The target is cell division protein BolA from a Gammaproteobacteria bacterium.

Target sequence: MSPSDIEDLLTSELTGCKIKIEGGDGKFNLSIIGDVFEGLNAVKRQKMIYKILNAQIQSGAIHAVTMQLQTVAESGA

Starting antibody Fv, with VH and VL each numbered sequentially: VH: EVQLVESGGGLVQPGGSLRLSCAASGFTLSSSHMHWVRQAPGKGLEWVARIIPLQGSTRYADSVKGRFTISADTSKNTAYLQMNSLRAEDTAVYYCARAIDRGIGSIYILGYWGQGTLVTVSS VL: DIQMTQSPSSLSASVGDRVTITCRASQDISRLGRNRLAWYQQKPGKAPKLLIYWASSLQSGVPSRFSGSGSGTDFTLTISSLQPEDFATYYCQQSYSIPLTFGQGTKVEIK

All structures and binding effects here are computed rather than measured, so they could be mistaken.

True or false: a candidate with VH aspartate 101 to asparagine and VH isoleucine 107 to alanine would outperform the starting design. True, it is predicted to bind far better and becomes the running best. In CDR-H3, VH Asn101 settles against target Thr15, which the aspartate only grazed. VH Ala107 gives up snug packing on target Thr11 and Ser12, while VH His33 and Gly105 gain hydrogen bonds to target Gly16 and Glu13. Less bulk and less negative charge may let the loop seat better, outweighing the lost salt bridge between VH Arg50 and target Asp8.

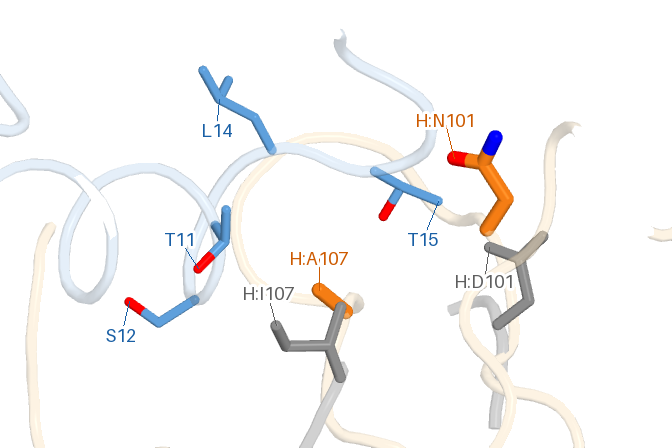
VH Ile107 to Ala and Asp101 to Asn near target Thr11, Ser12, Leu14 and Thr15, with old side chains gray, new ones orange and target residues blue. Only one of the repeated predictions is pictured each time, with dashes for its possible hydrogen bonds; the description keeps to bonds found in a majority of the models.

Before VH alanine 107 to glycine and VL serine 95 to aspartate go on an order sheet, do they hurt binding? Yes, predicted binding suffers badly. VH Gly107 loses a light touch on target Leu14, and VH His33 loses its bond to the target Gly16 backbone. VL position 95 makes no steady contact either way. Glycine may loosen CDR-H3, or the new charge may suit this acidic surface poorly.

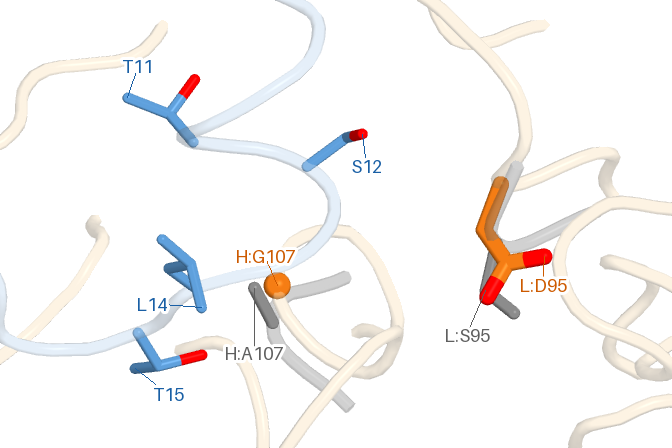
VH Ala107 to Gly and VL Ser95 to Asp, with target Thr11, Ser12, Leu14 and Thr15.

Do VH leucine 54 to serine and VH isoleucine 100 to threonine make this a weaker binder? Yes, it is predicted to be weaker. VH Leu54, in CDR-H2, rests against target Cys17 and Lys18, and serine trades that packing for a hydrogen bond to the Cys17 backbone. VH position 100 skims target Thr15 either way. One polar bond may be poor compensation for lost nonpolar surface.

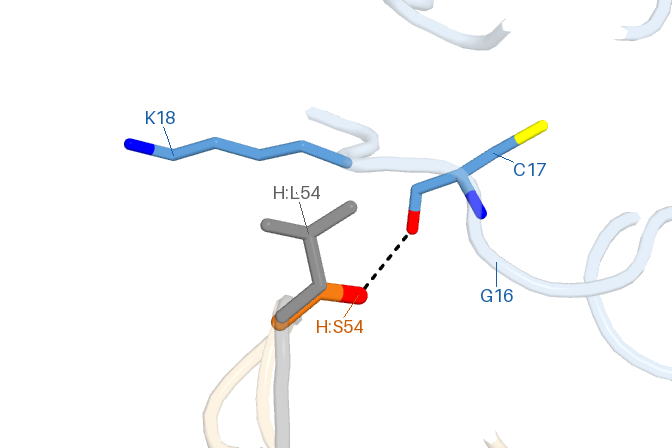
VH Leu54 to Ser beside target Gly16, Cys17 and Lys18.

Do VH serine 31 to histidine and VH tyrosine 108 to serine improve complementarity with the target? No, modelled binding worsens. VH His31 sits more firmly on target Gly16, but VH Ser108 loses the contact that the tyrosine made with target Ser12. The missing ring plausibly leaves that stretch of helix less well covered.

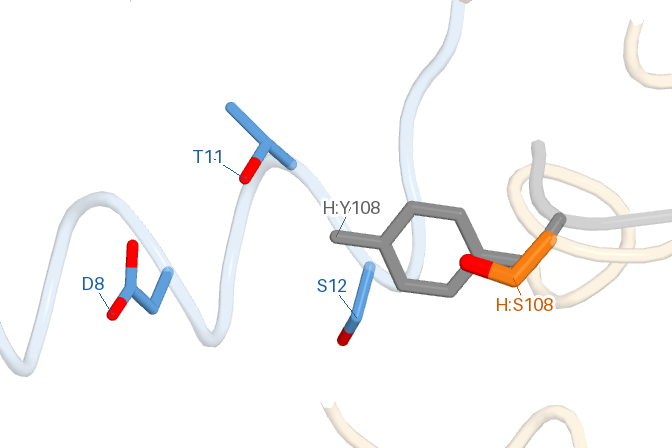
VH Tyr108 to Ser near target Asp8, Thr11 and Ser12.

If you tried VH glutamine 55 to phenylalanine with VH isoleucine 104 to tyrosine, what would you anticipate? The prediction is essentially no change, so the running best stays. VH Phe55 swaps a hydrogen bond and packing at target Ile19 for contact with target Cys17, Lys18 and Ile33. VH Tyr104 reaches beyond target Met48 to Lys51 and Ile52. However, VH Leu54 loses its hold on target Cys17 and Lys18, so gains and losses may cancel.

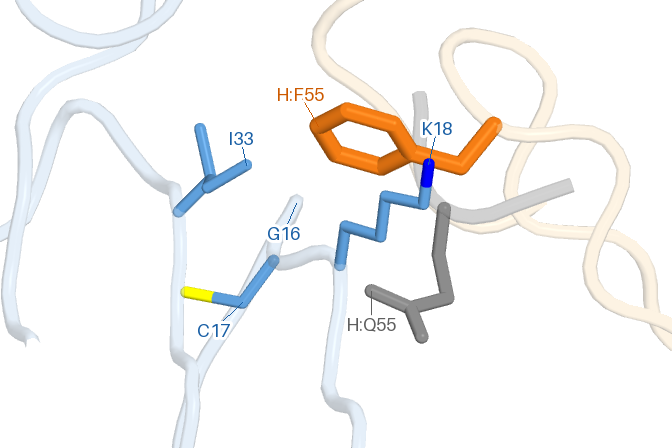
VH Gln55 to Phe with target Gly16, Cys17, Lys18 and Ile33, the old binder laid onto the new pose.

Do VH leucine 54 to isoleucine and VL tyrosine 96 to glutamate make a better binder? No, a worse one is predicted. VH Ile54 keeps target Lys18 but loses Cys17, and VL Glu96 drops the tyrosine's faint contact with target Ser12. An added acid near a helix bearing the target's Asp8 and Glu13 could be costly, though the two effects cannot be separated here.

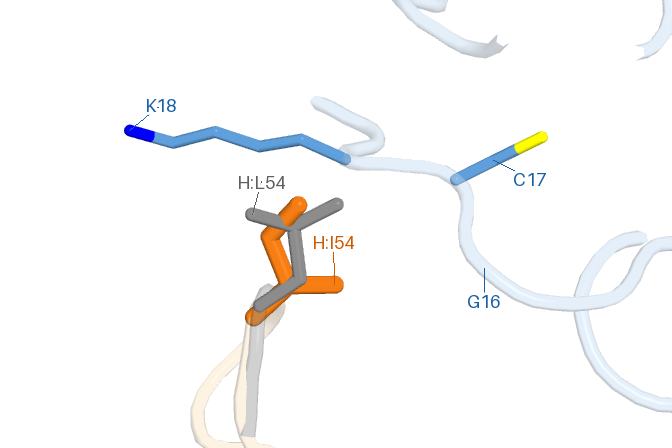
VH Leu54 to Ile beside target Gly16, Cys17 and Lys18.

True or false: VL leucine 32 to isoleucine plus VL arginine 36 to proline would beat the running best. False, this candidate is expected to fall far short. In CDR-L1, VL Ile32 keeps target Lys51 but lets go of target Ile52, and VL Pro36 cannot replace the arginine's salt bridge to target Glu13. Losing that charge pair is a likely cost, and proline may also distort the loop.

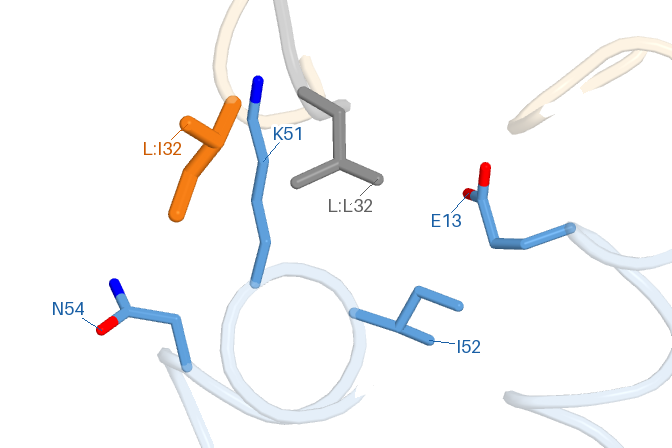
VL Leu32 to Ile near target Glu13, Lys51, Ile52 and Asn54.

Would ordering VH glycine 103 to proline with VL arginine 31 to leucine mean giving up binding? No, the pair is predicted to be essentially neutral and is not carried forward. VL Arg31 lies against target Leu9, hydrogen-bonds to Ser12 and forms a salt bridge with Glu13, whereas leucine merely brushes Glu13. VH Pro103 adds light contacts with target Leu14 and Val36, and VH Asn101 gains a bond to target Thr15. These gains, or a stiffer CDR-H3, may offset the arginine's loss.

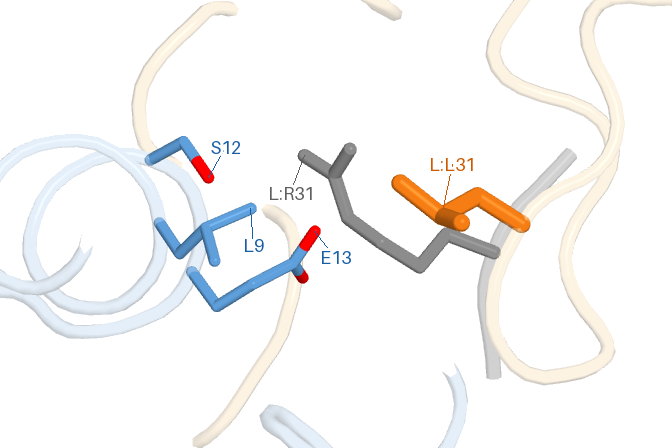
VL Arg31 to Leu near target Leu9, Ser12 and Glu13.

Do VH glutamine 55 to asparagine and VH tyrosine 108 to arginine weaken binding? Yes, the predicted drop is large. VH Asn55 bonds to the backbone of target Cys17 as well as Ile19, and VH Arg108 keeps target Ser12 while bonding to the target Asp8 backbone. VH His33 loses its bond to target Gly16, but the contacts do not explain so steep a decline.

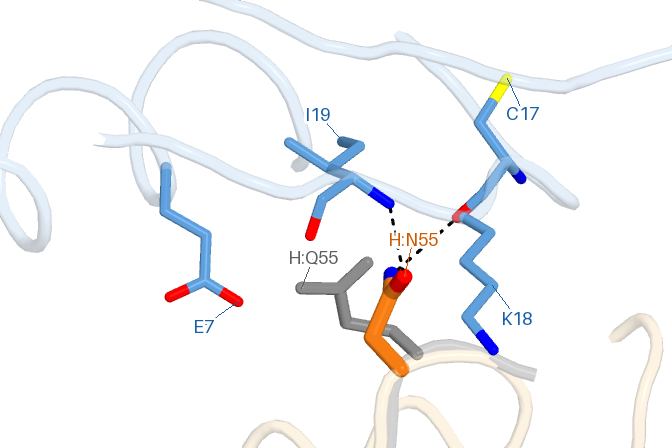
VH Gln55 to Asn among target Glu7, Cys17, Lys18 and Ile19.

Is the fit improved by VH serine 31 to aspartate and VL arginine 36 to phenylalanine? No, computed binding is far worse. This candidate has no reliable modelled arrangement, so its new contacts are unknown. Phenylalanine cannot supply the charge that VL Arg36 offered target Glu13, which may matter more than the change to VH Ser31, only lightly in touch with target Gly16.

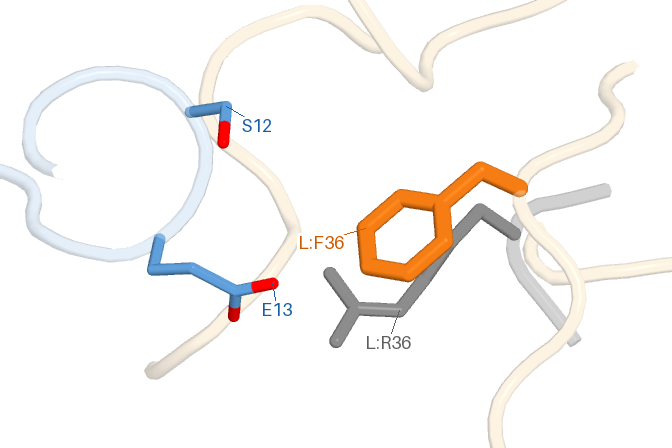
VL Arg36 to Phe with target Ser12 and Glu13.

What would you expect from VH isoleucine 104 to alanine together with VL arginine 31 to alanine? A steep decline is predicted. VH Ala104 no longer reaches target Met48, VL Ala31 abandons the arginine's contacts with target Leu9, Ser12 and Glu13, and VH Gly105 loses its backbone-to-backbone bond with target Glu13. Since leucine was tolerated at VL position 31 in another pairing, the lost hydrophobic contact may be an important part of the cost.

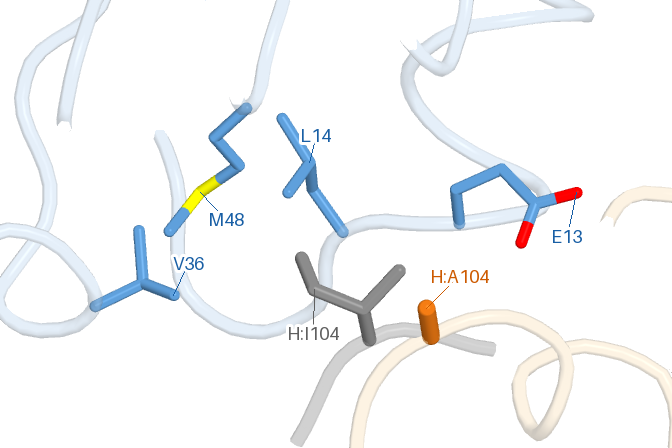
VH Ile104 to Ala near target Glu13, Leu14, Val36 and Met48.

Does the binder get better with VH glycine 105 to arginine and VL arginine 36 to lysine? No, it is predicted to get much worse. VL Lys36 preserves the salt bridge to target Glu13, but VH Arg105 loses both hydrogen bonds that the glycine backbone made to that residue. VH Asn101 also leaves target Thr15. Having no side chain probably lets glycine bring the loop unusually close.

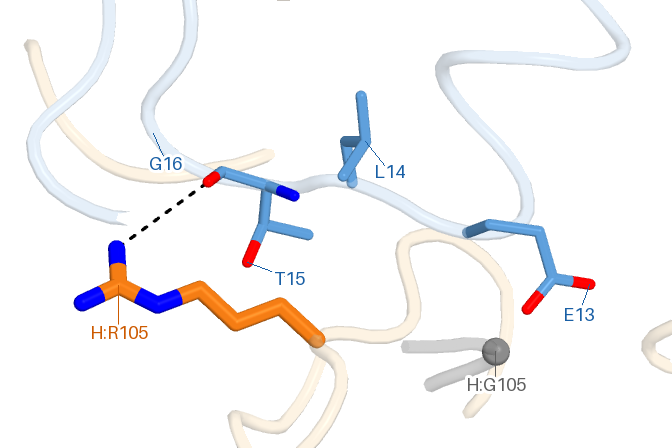
VH Gly105 to Arg with target Glu13, Leu14, Thr15 and Gly16, the old binder laid onto the new pose.

True or false: VH leucine 54 to asparagine with VH glycine 105 to glutamate would outperform the running best. False, it is predicted to underperform badly. No dependable pose emerges to show new contacts. The candidate removes the leucine that covered target Cys17 and Lys18, and puts an acid where the backbone met target Glu13, so crowding and repulsion are both plausible.

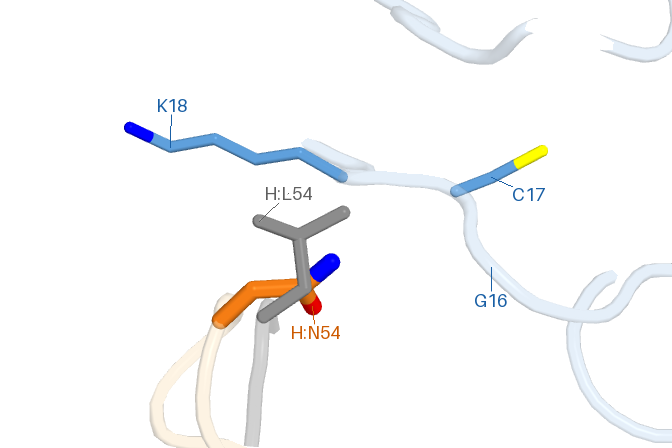
VH Leu54 to Asn with target Gly16, Cys17 and Lys18.

Before ordering VL arginine 36 to lysine with VL isoleucine 98 to threonine, should we expect binding to suffer? No, the pair is predicted to help, and it gives the new running best. VL Lys36 maintains the salt bridge to target Glu13, while VL position 98 has no stable contact before or after. The gains are indirect: VH His33 bonds to the target Thr11 backbone, VH Ile52 meets target Gly16, and VH Gln55 bonds to target Glu7 as VH Arg59 releases it. Lysine's presence here also points to VH Arg105 as the earlier problem.

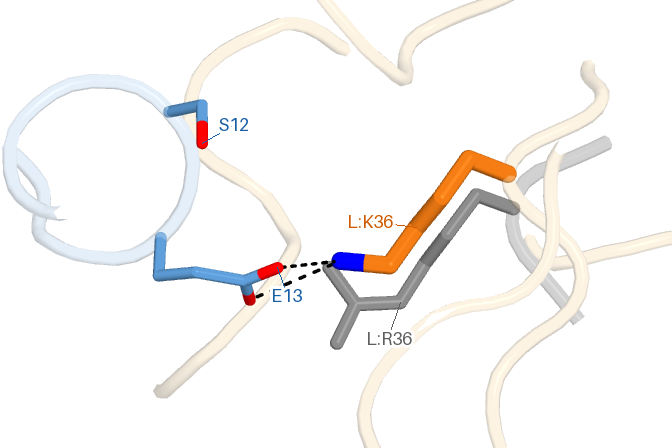
VL Arg36 to Lys beside target Ser12 and Glu13.

Is the binder weaker with VH isoleucine 100 to aspartate and VH isoleucine 104 to phenylalanine? Yes, much weaker in the prediction. VH Asp100 loses a slight contact with target Thr15. VH Phe104 keeps target Met48 and gains Leu14, but gives up target Glu13 and Ile52, while VH His33 loses both its bonds to the target backbone. Tyrosine was tolerated at VH position 104, so the new acid is the likelier suspect.

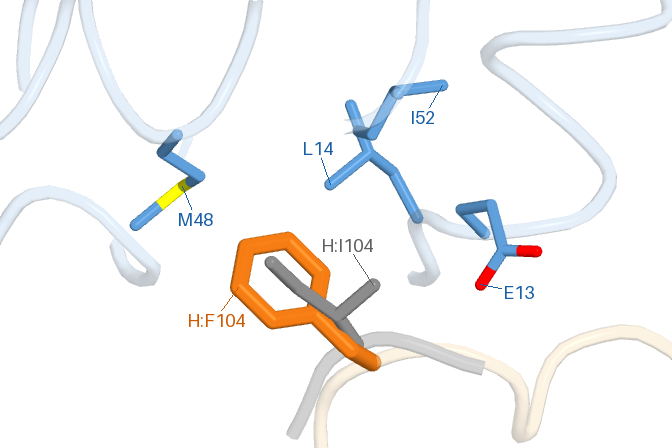
VH Ile104 to Phe among target Glu13, Leu14, Met48 and Ile52.

Do VH serine 30 to proline and VH leucine 54 to isoleucine improve complementarity? No, predicted binding is about the same, and the running best stands. VH Pro30 drops a marginal contact with target Gly16, while VH Ile54 covers target Gly16, Cys17 and Lys18. Isoleucine seems an acceptable stand-in for leucine, suggesting that VL Glu96 drove the decline in its earlier pairing.

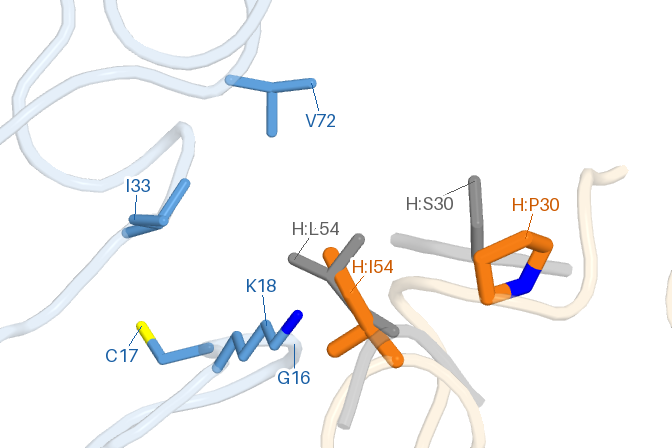
VH Leu54 to Ile and Ser30 to Pro, with target Gly16, Cys17, Lys18, Ile33 and Val72.

What outcome would you anticipate from VH serine 31 to leucine and VL arginine 31 to asparagine? A large decline in predicted binding. VH Leu31 makes only glancing contacts, now extending to target Asp35 and Val72. VL Asn31 hydrogen-bonds to target Glu13 but loses the salt bridge and the contacts with target Leu9 and Ser12. That loss may go uncompensated here, unlike in the candidate carrying VH Pro103.

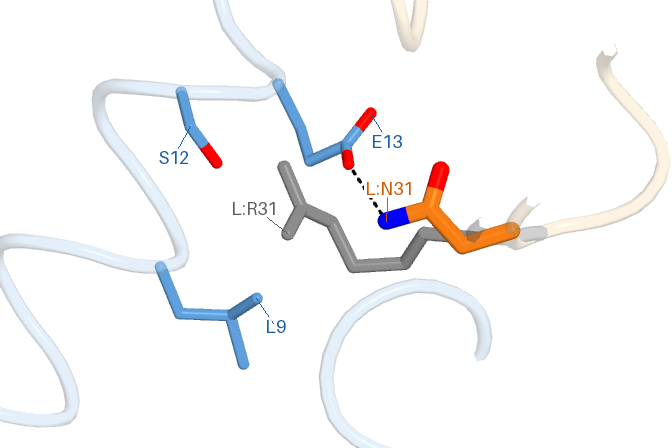
VL Arg31 to Asn near target Leu9, Ser12 and Glu13.

Do VH serine 32 to tyrosine and VH glutamine 55 to serine make a better binder? Yes, they are predicted to, and both are kept. VH Tyr32 presses against target Thr15, which the serine only skimmed. VH Ser55 gives up hydrogen bonds to target Glu7 and Ile19 but still touches Lys18. Nearby, VH Ser31 gains a bond to target Asp35 and VH Leu54 reaches target Val72. The ring may fill spare room while the smaller serine lets CDR-H2 shift.

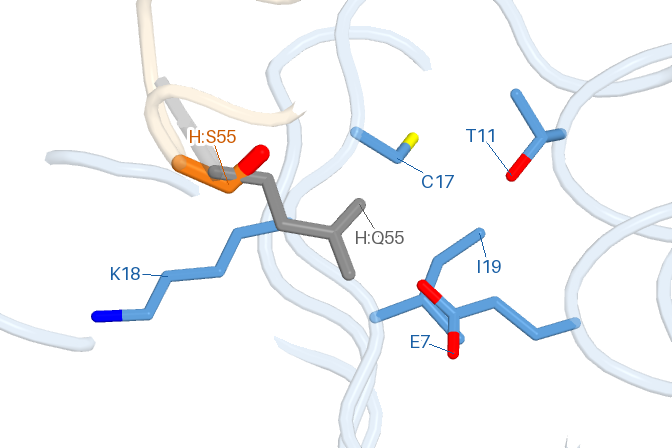
VH Gln55 to Ser near target Glu7, Thr11, Cys17, Lys18 and Ile19.

That candidate is the best overall, predicted to bind far better than the start, with a confidently modelled interface. It carries VH Tyr32, Ser55, Asn101 and Ala107, plus VL Lys36 and Thr98.

Final sequence: VH: EVQLVESGGGLVQPGGSLRLSCAASGFTLSSYHMHWVRQAPGKGLEWVARIIPLSGSTRYADSVKGRFTISADTSKNTAYLQMNSLRAEDTAVYYCARAINRGIGSAYILGYWGQGTLVTVSS VL: DIQMTQSPSSLSASVGDRVTITCRASQDISRLGRNKLAWYQQKPGKAPKLLIYWASSLQSGVPSRFSGSGSGTDFTLTISSLQPEDFATYYCQQSYSTPLTFGQGTKVEIK

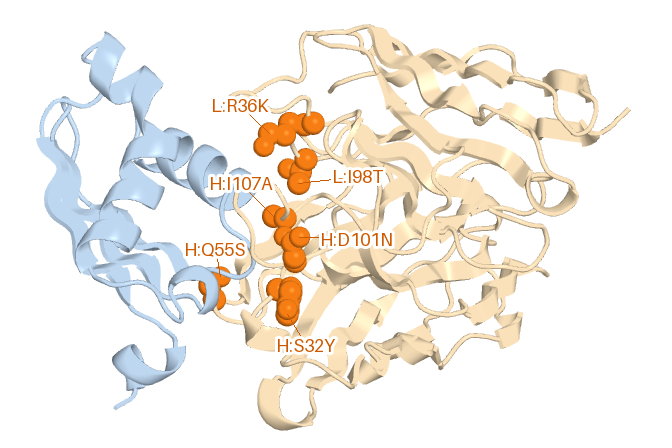
The final complex, with the target pale blue, the binder pale orange and side chains that differ from the start as orange spheres.

The predictions favor a binder built around target Glu13 and the loop that follows it. That glutamate is best met by a positive side chain at VL position 36, the backbone of VH Gly105 and, less strictly, VL Arg31. Around target Thr15, they favor an aromatic VH Tyr32, a neutral VH Asn101 and a small VH Ala107, with VH His33 bonding to the target backbone.

They also favor a sizeable hydrophobic side chain at VH position 104 against target Met48 and Ile52, leucine or isoleucine at VH position 54 against target Lys18, and VH Tyr108 over target Ser12. VH position 55 can be small. Salt bridges from VH Arg59 to target Asp8 and VH Arg102 to target Glu38 round out the interface, though neither arginine was varied.

The things to avoid are a side chain at VH position 105, loss of charge at VL position 36, small polar residues at VH position 54, and new acidic residues, which accompanied a predicted decline every time. Because the substitutions came in pairs, each of these preferences remains an inference.